Biochemist: The target is a bacterial dioxygenase ferredoxin reductase component.

Target sequence: MRYELCASQDLPEGQSRAMKAGDTKLVVYHLSDGFYATQARCSHMFVSLGKGKILKDQCVQCPLHRAKFDIRTGAVTEWANFPPGVQILNVVRGEKALETWPVTEEGGQLYVEI

Starting minibinder: PSPAQRRRNRQIIADAIRIRREVGRRMARVDIALARGKGDRAELEEIRREYVDIYRKLDPRRIYYLAQQ

Folding the sequences together gives this model.
């Protein structure tokens, strides 16, 4: 299913934005090599990644417990490690990748395929 | 167990209690939002189910036994 997101010029390189495609909440990222989308909720404790930091044109870091995910693939690059003691929570919340969807640009407009 | 291990064990239990309380507070905020019709109902119900599961699995006695390995 293909959904319209926004004009590509509305999301400058290095930025991300929480959006909704149909019933799916996601975050769209403008990286140096194109646009990408992940699920909106961190897989650790379900807080929004819309305000997560983009690190090194590669990863998003969740603002709560600092789990890091590769934006292009959704793979966990670093599991939750903040604050000290969070390891107790990780006993029951094992690593889980983010769901991702392909983003395309056509005629200056972004689309996501879900 | 050594005195150092006893101190570590007490810290593990304290952390488990603290983290479980945090999960409980998050679960309560979801319950309040659902009761007031705020936010996306289907998403909040899914998140609530996940928090309930996490809360149950963070039993301090269970965590303490796992740390004794």
């Amino acid at each position: 299913m293909r959904y319209e997101l926004c004009a590509s010029q509305d999301l400058p390189e290095g930025q991300s934005r929480a959006m909704k495609a149909g019933d799916t909440k996601l975050v769209v990222y403008h990286l140096s090599d194109g646009f990408y989308a992940t699920q909106a909720r961190c897989s650790h404790m379900f807080v929004s990644l819309g305000k997560g930091k983009i690190l090194k044109d590669q990863c998003v870091q969740c603002p709560l417990h600092r789990a890091k995910f590769d934006i292009r693939t959704g793979a966990v690059t670093e599991w939750a490690n903040f604050p000290p003691g969070v390891q107790i929570l990780n006993v029951v919340r094992g690593e889980k990748a983010l769901e991702t969807w392909p983003v395309t640009e056509e005629g200056g407009q972004l689309y996501v395929e879900i | 167990p050594s005195p150092a291990q006893r101190r570590r064990n007490r810290q593990i239990i304290a952390d488990a209690i603290r983290i479980r309380r945090e999960v409980g507070r998050r679960m309560a905020r979801v319950d309040i939002a659902l009761a007031r019709g705020k936010g996306d109902r289907a998403e909040l119900e899914e998140i609530r189910r996940e928090y309930v599961d996490i809360y149950r699995k963070l039993d301090p006695r269970r965590i303490y036994y796992l740390a004794q390995q």

All structures and binding changes here are computed predictions, not measurements.

Is the binder with E22M and R25D predicted to bind better, worse or the same?

Structural biologist: Better, so it becomes the template for further mutations. Glu22 only grazes the target's Leu64 and His65, whereas Met22 rests against His65 and Pro83. Position 25 makes no lasting contact either way. Added hydrophobic packing may help, but neither mutation is tested alone.

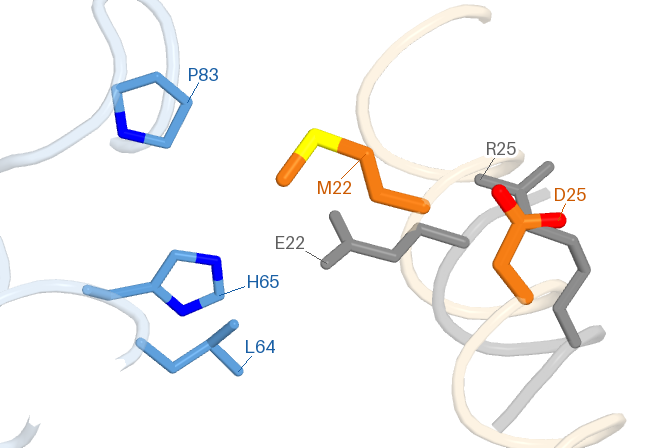
E22M and R25D near target Leu64, His65 and Pro83, with old side chains gray, new ones orange and target residues blue. In every panel, a dashed line is a polar contact in that particular model; the text counts only contacts that most of the models share.

Biochemist: Are D15L, I47Q and L58W predicted to weaken binding?

Structural biologist: Yes, predicted binding is far weaker, with no reliable placement on the target. In the template, Asp15 is peripheral, Ile47 meets target Arg41 and Phe46, and Leu58 meets target Ile88 and Leu89. Added polarity at 47 or bulk at 58 could spoil that packing.

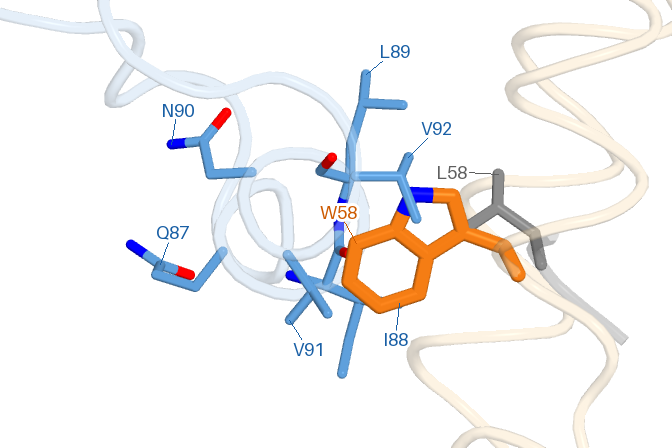
L58W overlaid on the template's pose, near target Ile88, Leu89 and Val92.

Biochemist: How would you classify the predicted effect of Y51F?

Structural biologist: Strongly affinity-reducing, as modelled. Phe51 still lies against the target's Met45 and Phe46, but lacks the hydroxyl that hydrogen-bonds to Met45's backbone. That loss probably matters, though contacts also shift elsewhere.

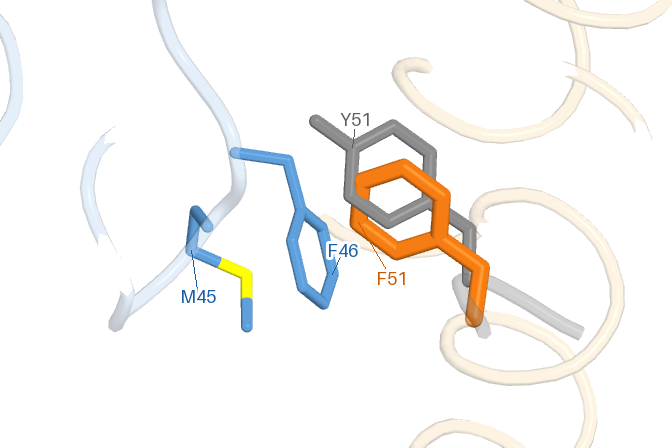
Y51F beside target Met45 and Phe46.

Biochemist: Is I19Q modelled as a stronger binder than the template?

Structural biologist: Yes, it is predicted to be stronger, and it is carried forward. Ile19 touches the target's Gly85, Ile88 and Leu89. Gln19 keeps the Leu89 contact and hydrogen-bonds to Gly85's backbone, suggesting that an amide suits this polar spot beside a hydrophobic patch.

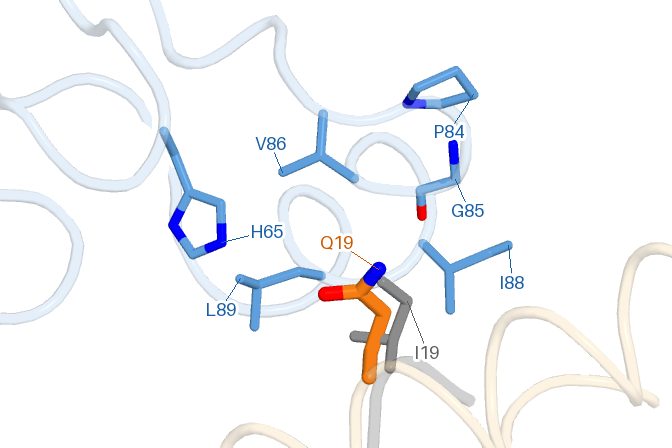
I19Q among target Gly85, Ile88 and Leu89.

Biochemist: R26L with I63K: good idea or bad for binding?

Structural biologist: Bad; predicted binding drops sharply. Leu26 keeps arginine's contact with target Leu64 and adds Met45, but Lys63 loses isoleucine's hold on target Ile88. A charge may fit that hydrophobic surface poorly, though either mutation could be responsible.

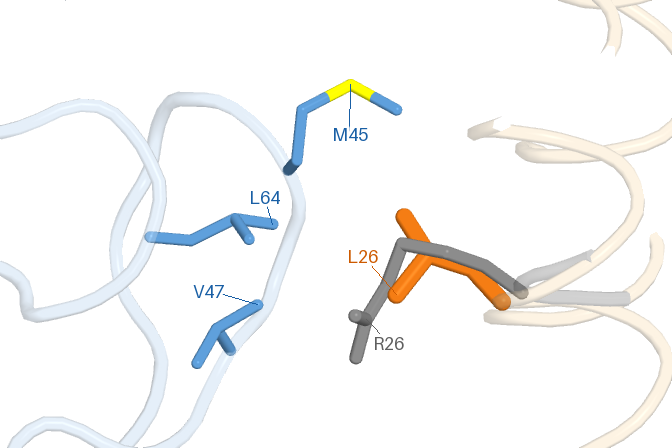
R26L near target Met45, Val47 and Leu64.

Biochemist: Does the round with Q19H and I63F come out better, worse or the same?

Structural biologist: Far worse, by prediction. His19 touches the target's Gly85, Val86 and Leu89 without glutamine's hydrogen bond, while Phe63 keeps target Ile88 and adds Val91. The extra packing may not repay the missing bond.

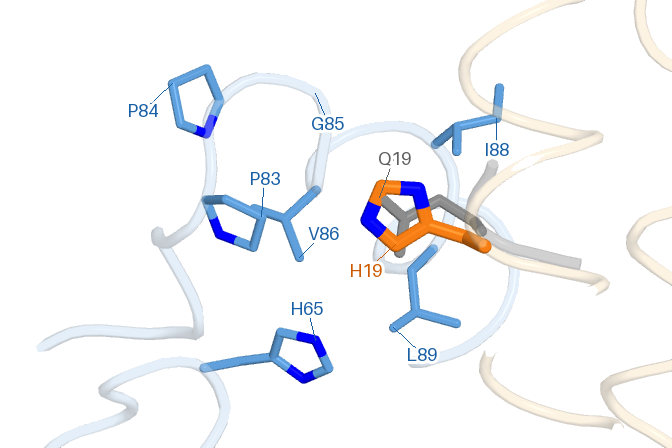
Q19H beside target Gly85, Val86 and Leu89.

Biochemist: Would you expect D40A, I47V and I63M to bind less well than the template?

Structural biologist: Yes, predicted binding is weaker. Ala40 gives up aspartate's contact with target Lys25. Val47 retains isoleucine's partners, and Met63 reaches target Val91 as well as Ile88. Removing a negative charge near lysine is one plausible cause.

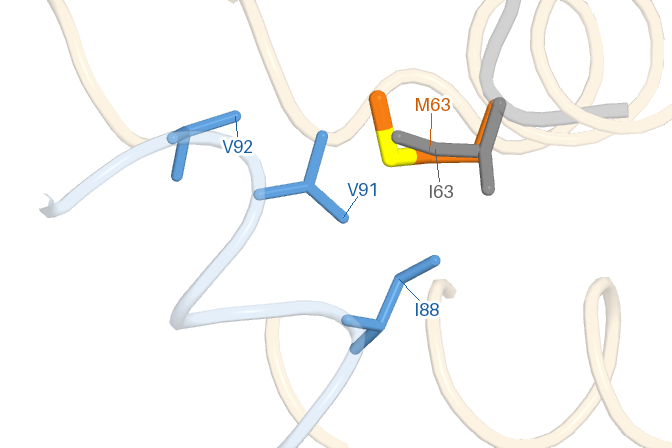
I63M near target Ile88, Val91 and Val92.

Biochemist: Classify E50Q: affinity-enhancing, affinity-reducing or neutral?

Structural biologist: Neutral in the prediction, so the template stays. Glutamate and glutamine both lean on the target's Phe46, a contact that apparently needs no charge.

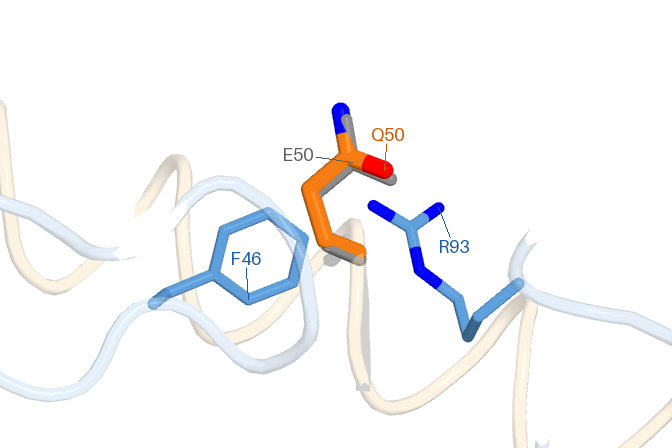
E50Q with target Phe46 and Arg93.

Biochemist: Does D15G make a stronger binder?

Structural biologist: No, it is predicted to be weaker. Asp15 sits against the target's Gly85 and Ile88, while glycine merely brushes Pro84 and Gly85. The binder's Met22, Arg26 and Leu58 also lose contacts as others form, suggesting a less favorable seating.

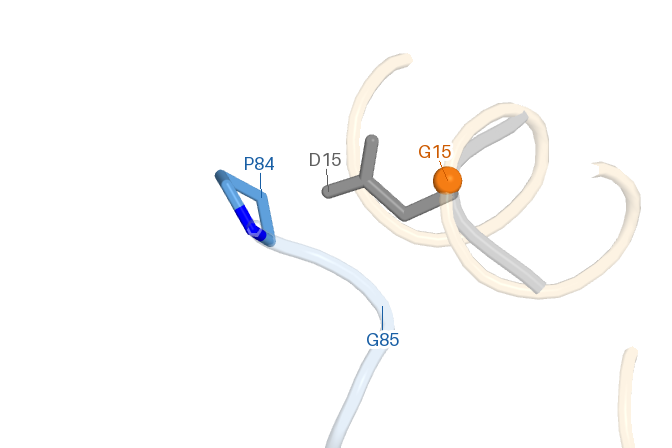
D15G near target Pro84 and Gly85, with the old binder overlaid on the new pose.

Biochemist: I47V, L58R and R62F together: good idea or bad?

Structural biologist: Bad; computed binding falls steeply, and no dependable pose emerges. The template's Ile47 meets target Arg41 and Phe46, and its Arg62 skims target Val92. Its Leu58 nestles among target Ile88, Leu89 and Val92, where arginine's charge is a likely but unproven culprit.

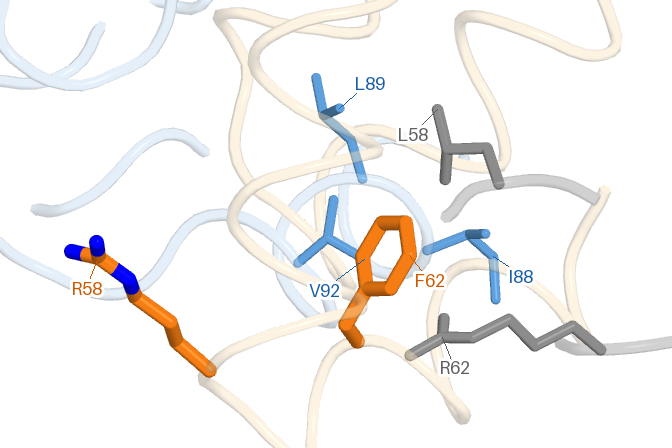
L58R and R62F overlaid on the template's pose, near target Ile88, Leu89 and Val92.

Biochemist: Is Y51W better, worse or the same?

Structural biologist: Predicted binding is far worse. Trp51 still hydrogen-bonds to the target's Met45 backbone but no longer packs against that residue, and binder Ile47 loses target Phe46. The bond alone seems insufficient; the ring must also fit.

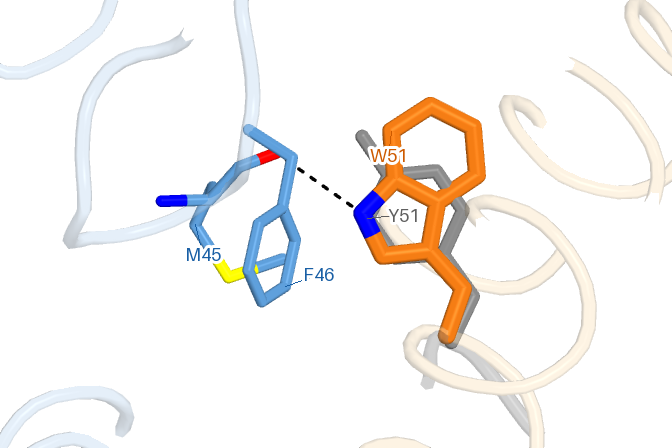
Y51W beside target Met45 and Phe46.

Biochemist: Is M22E with Y51F predicted to bind less well than the template?

Structural biologist: Yes, the modelled binding is weaker. Glu22 loses methionine's contact with target His65, and Phe51 again lacks the bond to target Met45. The contacts don't explain why the drop is smaller than for Y51F alone on the earlier template.

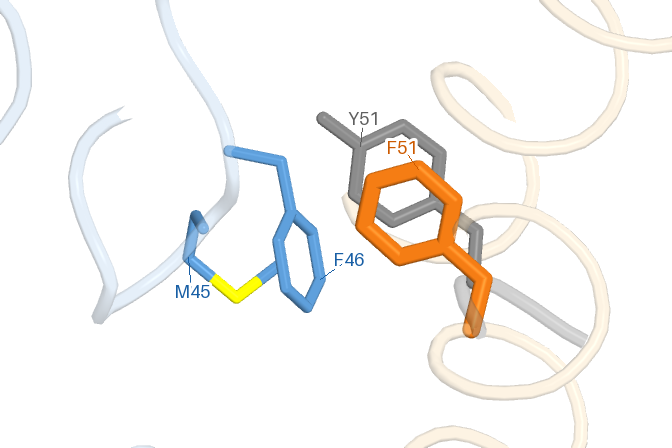
Y51F in the double mutant, with target Met45 and Phe46.

Biochemist: How would you classify Q11R?

Structural biologist: Neutral for predicted affinity, and it isn't kept. Neither side chain engages the target consistently.

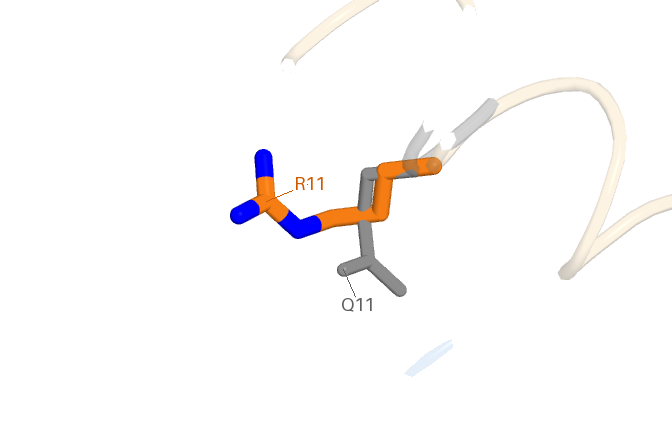
Q11R, with no target residue close enough to draw.

Biochemist: Do Q19S, E50I and I54D give a stronger binder?

Structural biologist: No, a far weaker one in the prediction. Ser19 preserves the bond to target Gly85, and Ile50 still touches target Phe46. Asp54 trades isoleucine's packing against target Met45 and Arg93 for a Val92 contact and an Arg93 salt bridge. That may be a poor exchange, though this round doesn't isolate it.

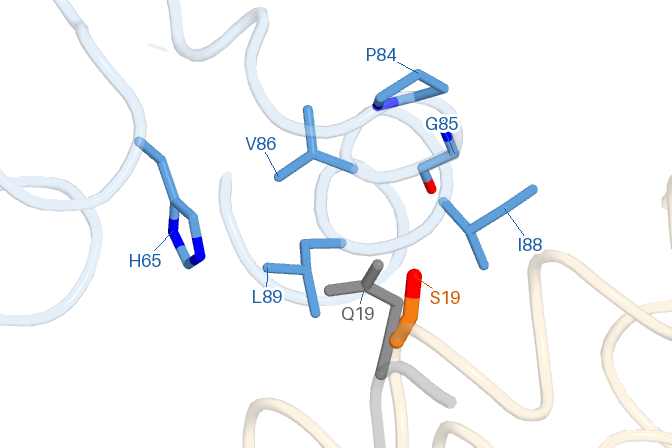
Q19S among target Gly85, Ile88 and Leu89.

Biochemist: D15G, R20Q and Q68N: good idea or bad?

Structural biologist: Good; predicted affinity rises, and this becomes the template. Gly15 loses most of aspartate's contact, and positions 20 and 68 have no regular partners before or after. Elsewhere, binder Gln19 gains target Ile88 and binder Met22 gains target Leu89. Since D15G alone is unfavorable, the accompanying mutations seem to matter, but their contacts don't show how.

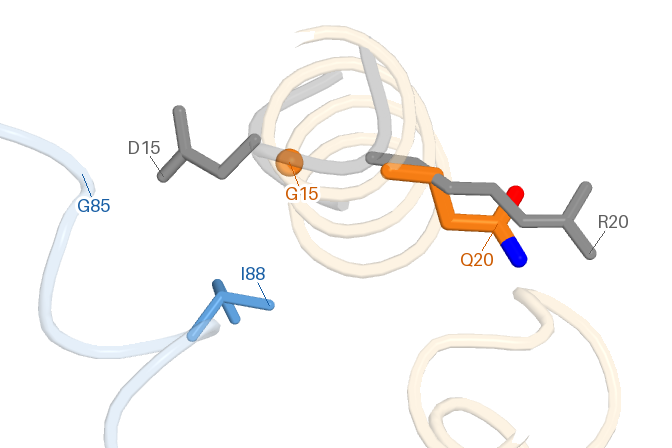
D15G and R20Q, with target Gly85 and Ile88.

Biochemist: Is binding better, worse or the same with R26K, I54K and L58I?

Structural biologist: Far worse, as modelled, with no trustworthy pose. The template's Arg26 touches target Leu64, while its Ile54 and Leu58 cover the hydrophobic patches around target Phe46 and Leu89. Charge at 54 or altered branching at 58 could disrupt them, but the effects can't be separated.

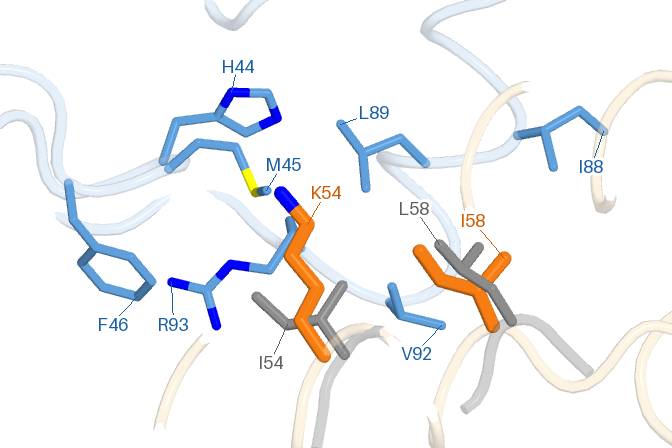
I54K and L58I overlaid on the template's pose, near target Met45, Phe46, Leu89 and Arg93.

Biochemist: Which design comes out best overall?

Structural biologist: The one carrying D15G, I19Q, R20Q, E22M, R25D and Q68N. It has a confidently modelled interface and is predicted to bind far better than the start.

Its sequence: PSPAQRRRNRQIIAGAIRQQRMVGDRMARVDIALARGKGDRAELEEIRREYVDIYRKLDPRRIYYLANQ

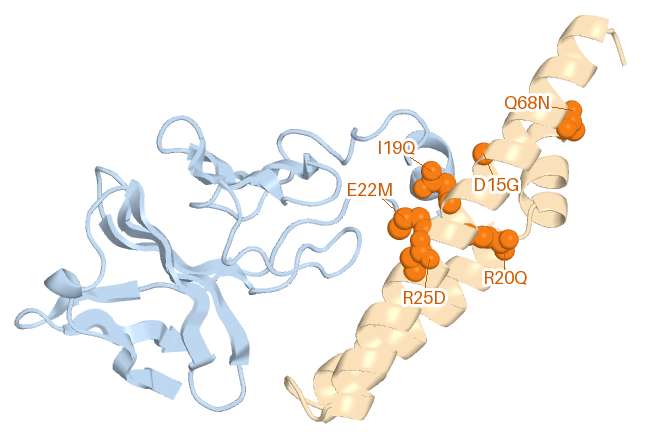
The final complex, with the target pale blue, the binder pale orange and side chains that differ from the start as orange spheres.

Biochemist: So what does this target want from a binder?

Structural biologist: The predictions favor hydrophobic packing combined with hydrogen bonds to the target's loop backbones. On the binder's second helix, Ile47, Tyr51 and Ile54 gather around target Phe46, with tyrosine supplying both fit and a bond to target Met45. Binder Leu58 and, on the third helix, Ile63 cover the target's helical patch from Ile88 to Val92.

On the first helix, they favor Gln19 bonding to target Gly85 and Met22 lying against target His65 and Leu89, while Arg26 meets target Leu64. The binder's acidic Asp40 and Glu43 pair with target Lys25, and Glu43 also with target Arg41.

They disfavor phenylalanine or tryptophan at binder position 51, and glycine at 15 on its own. Charges at 54, 58 or 63 and histidine at 19 also look best avoided, although that evidence comes only from combined mutations.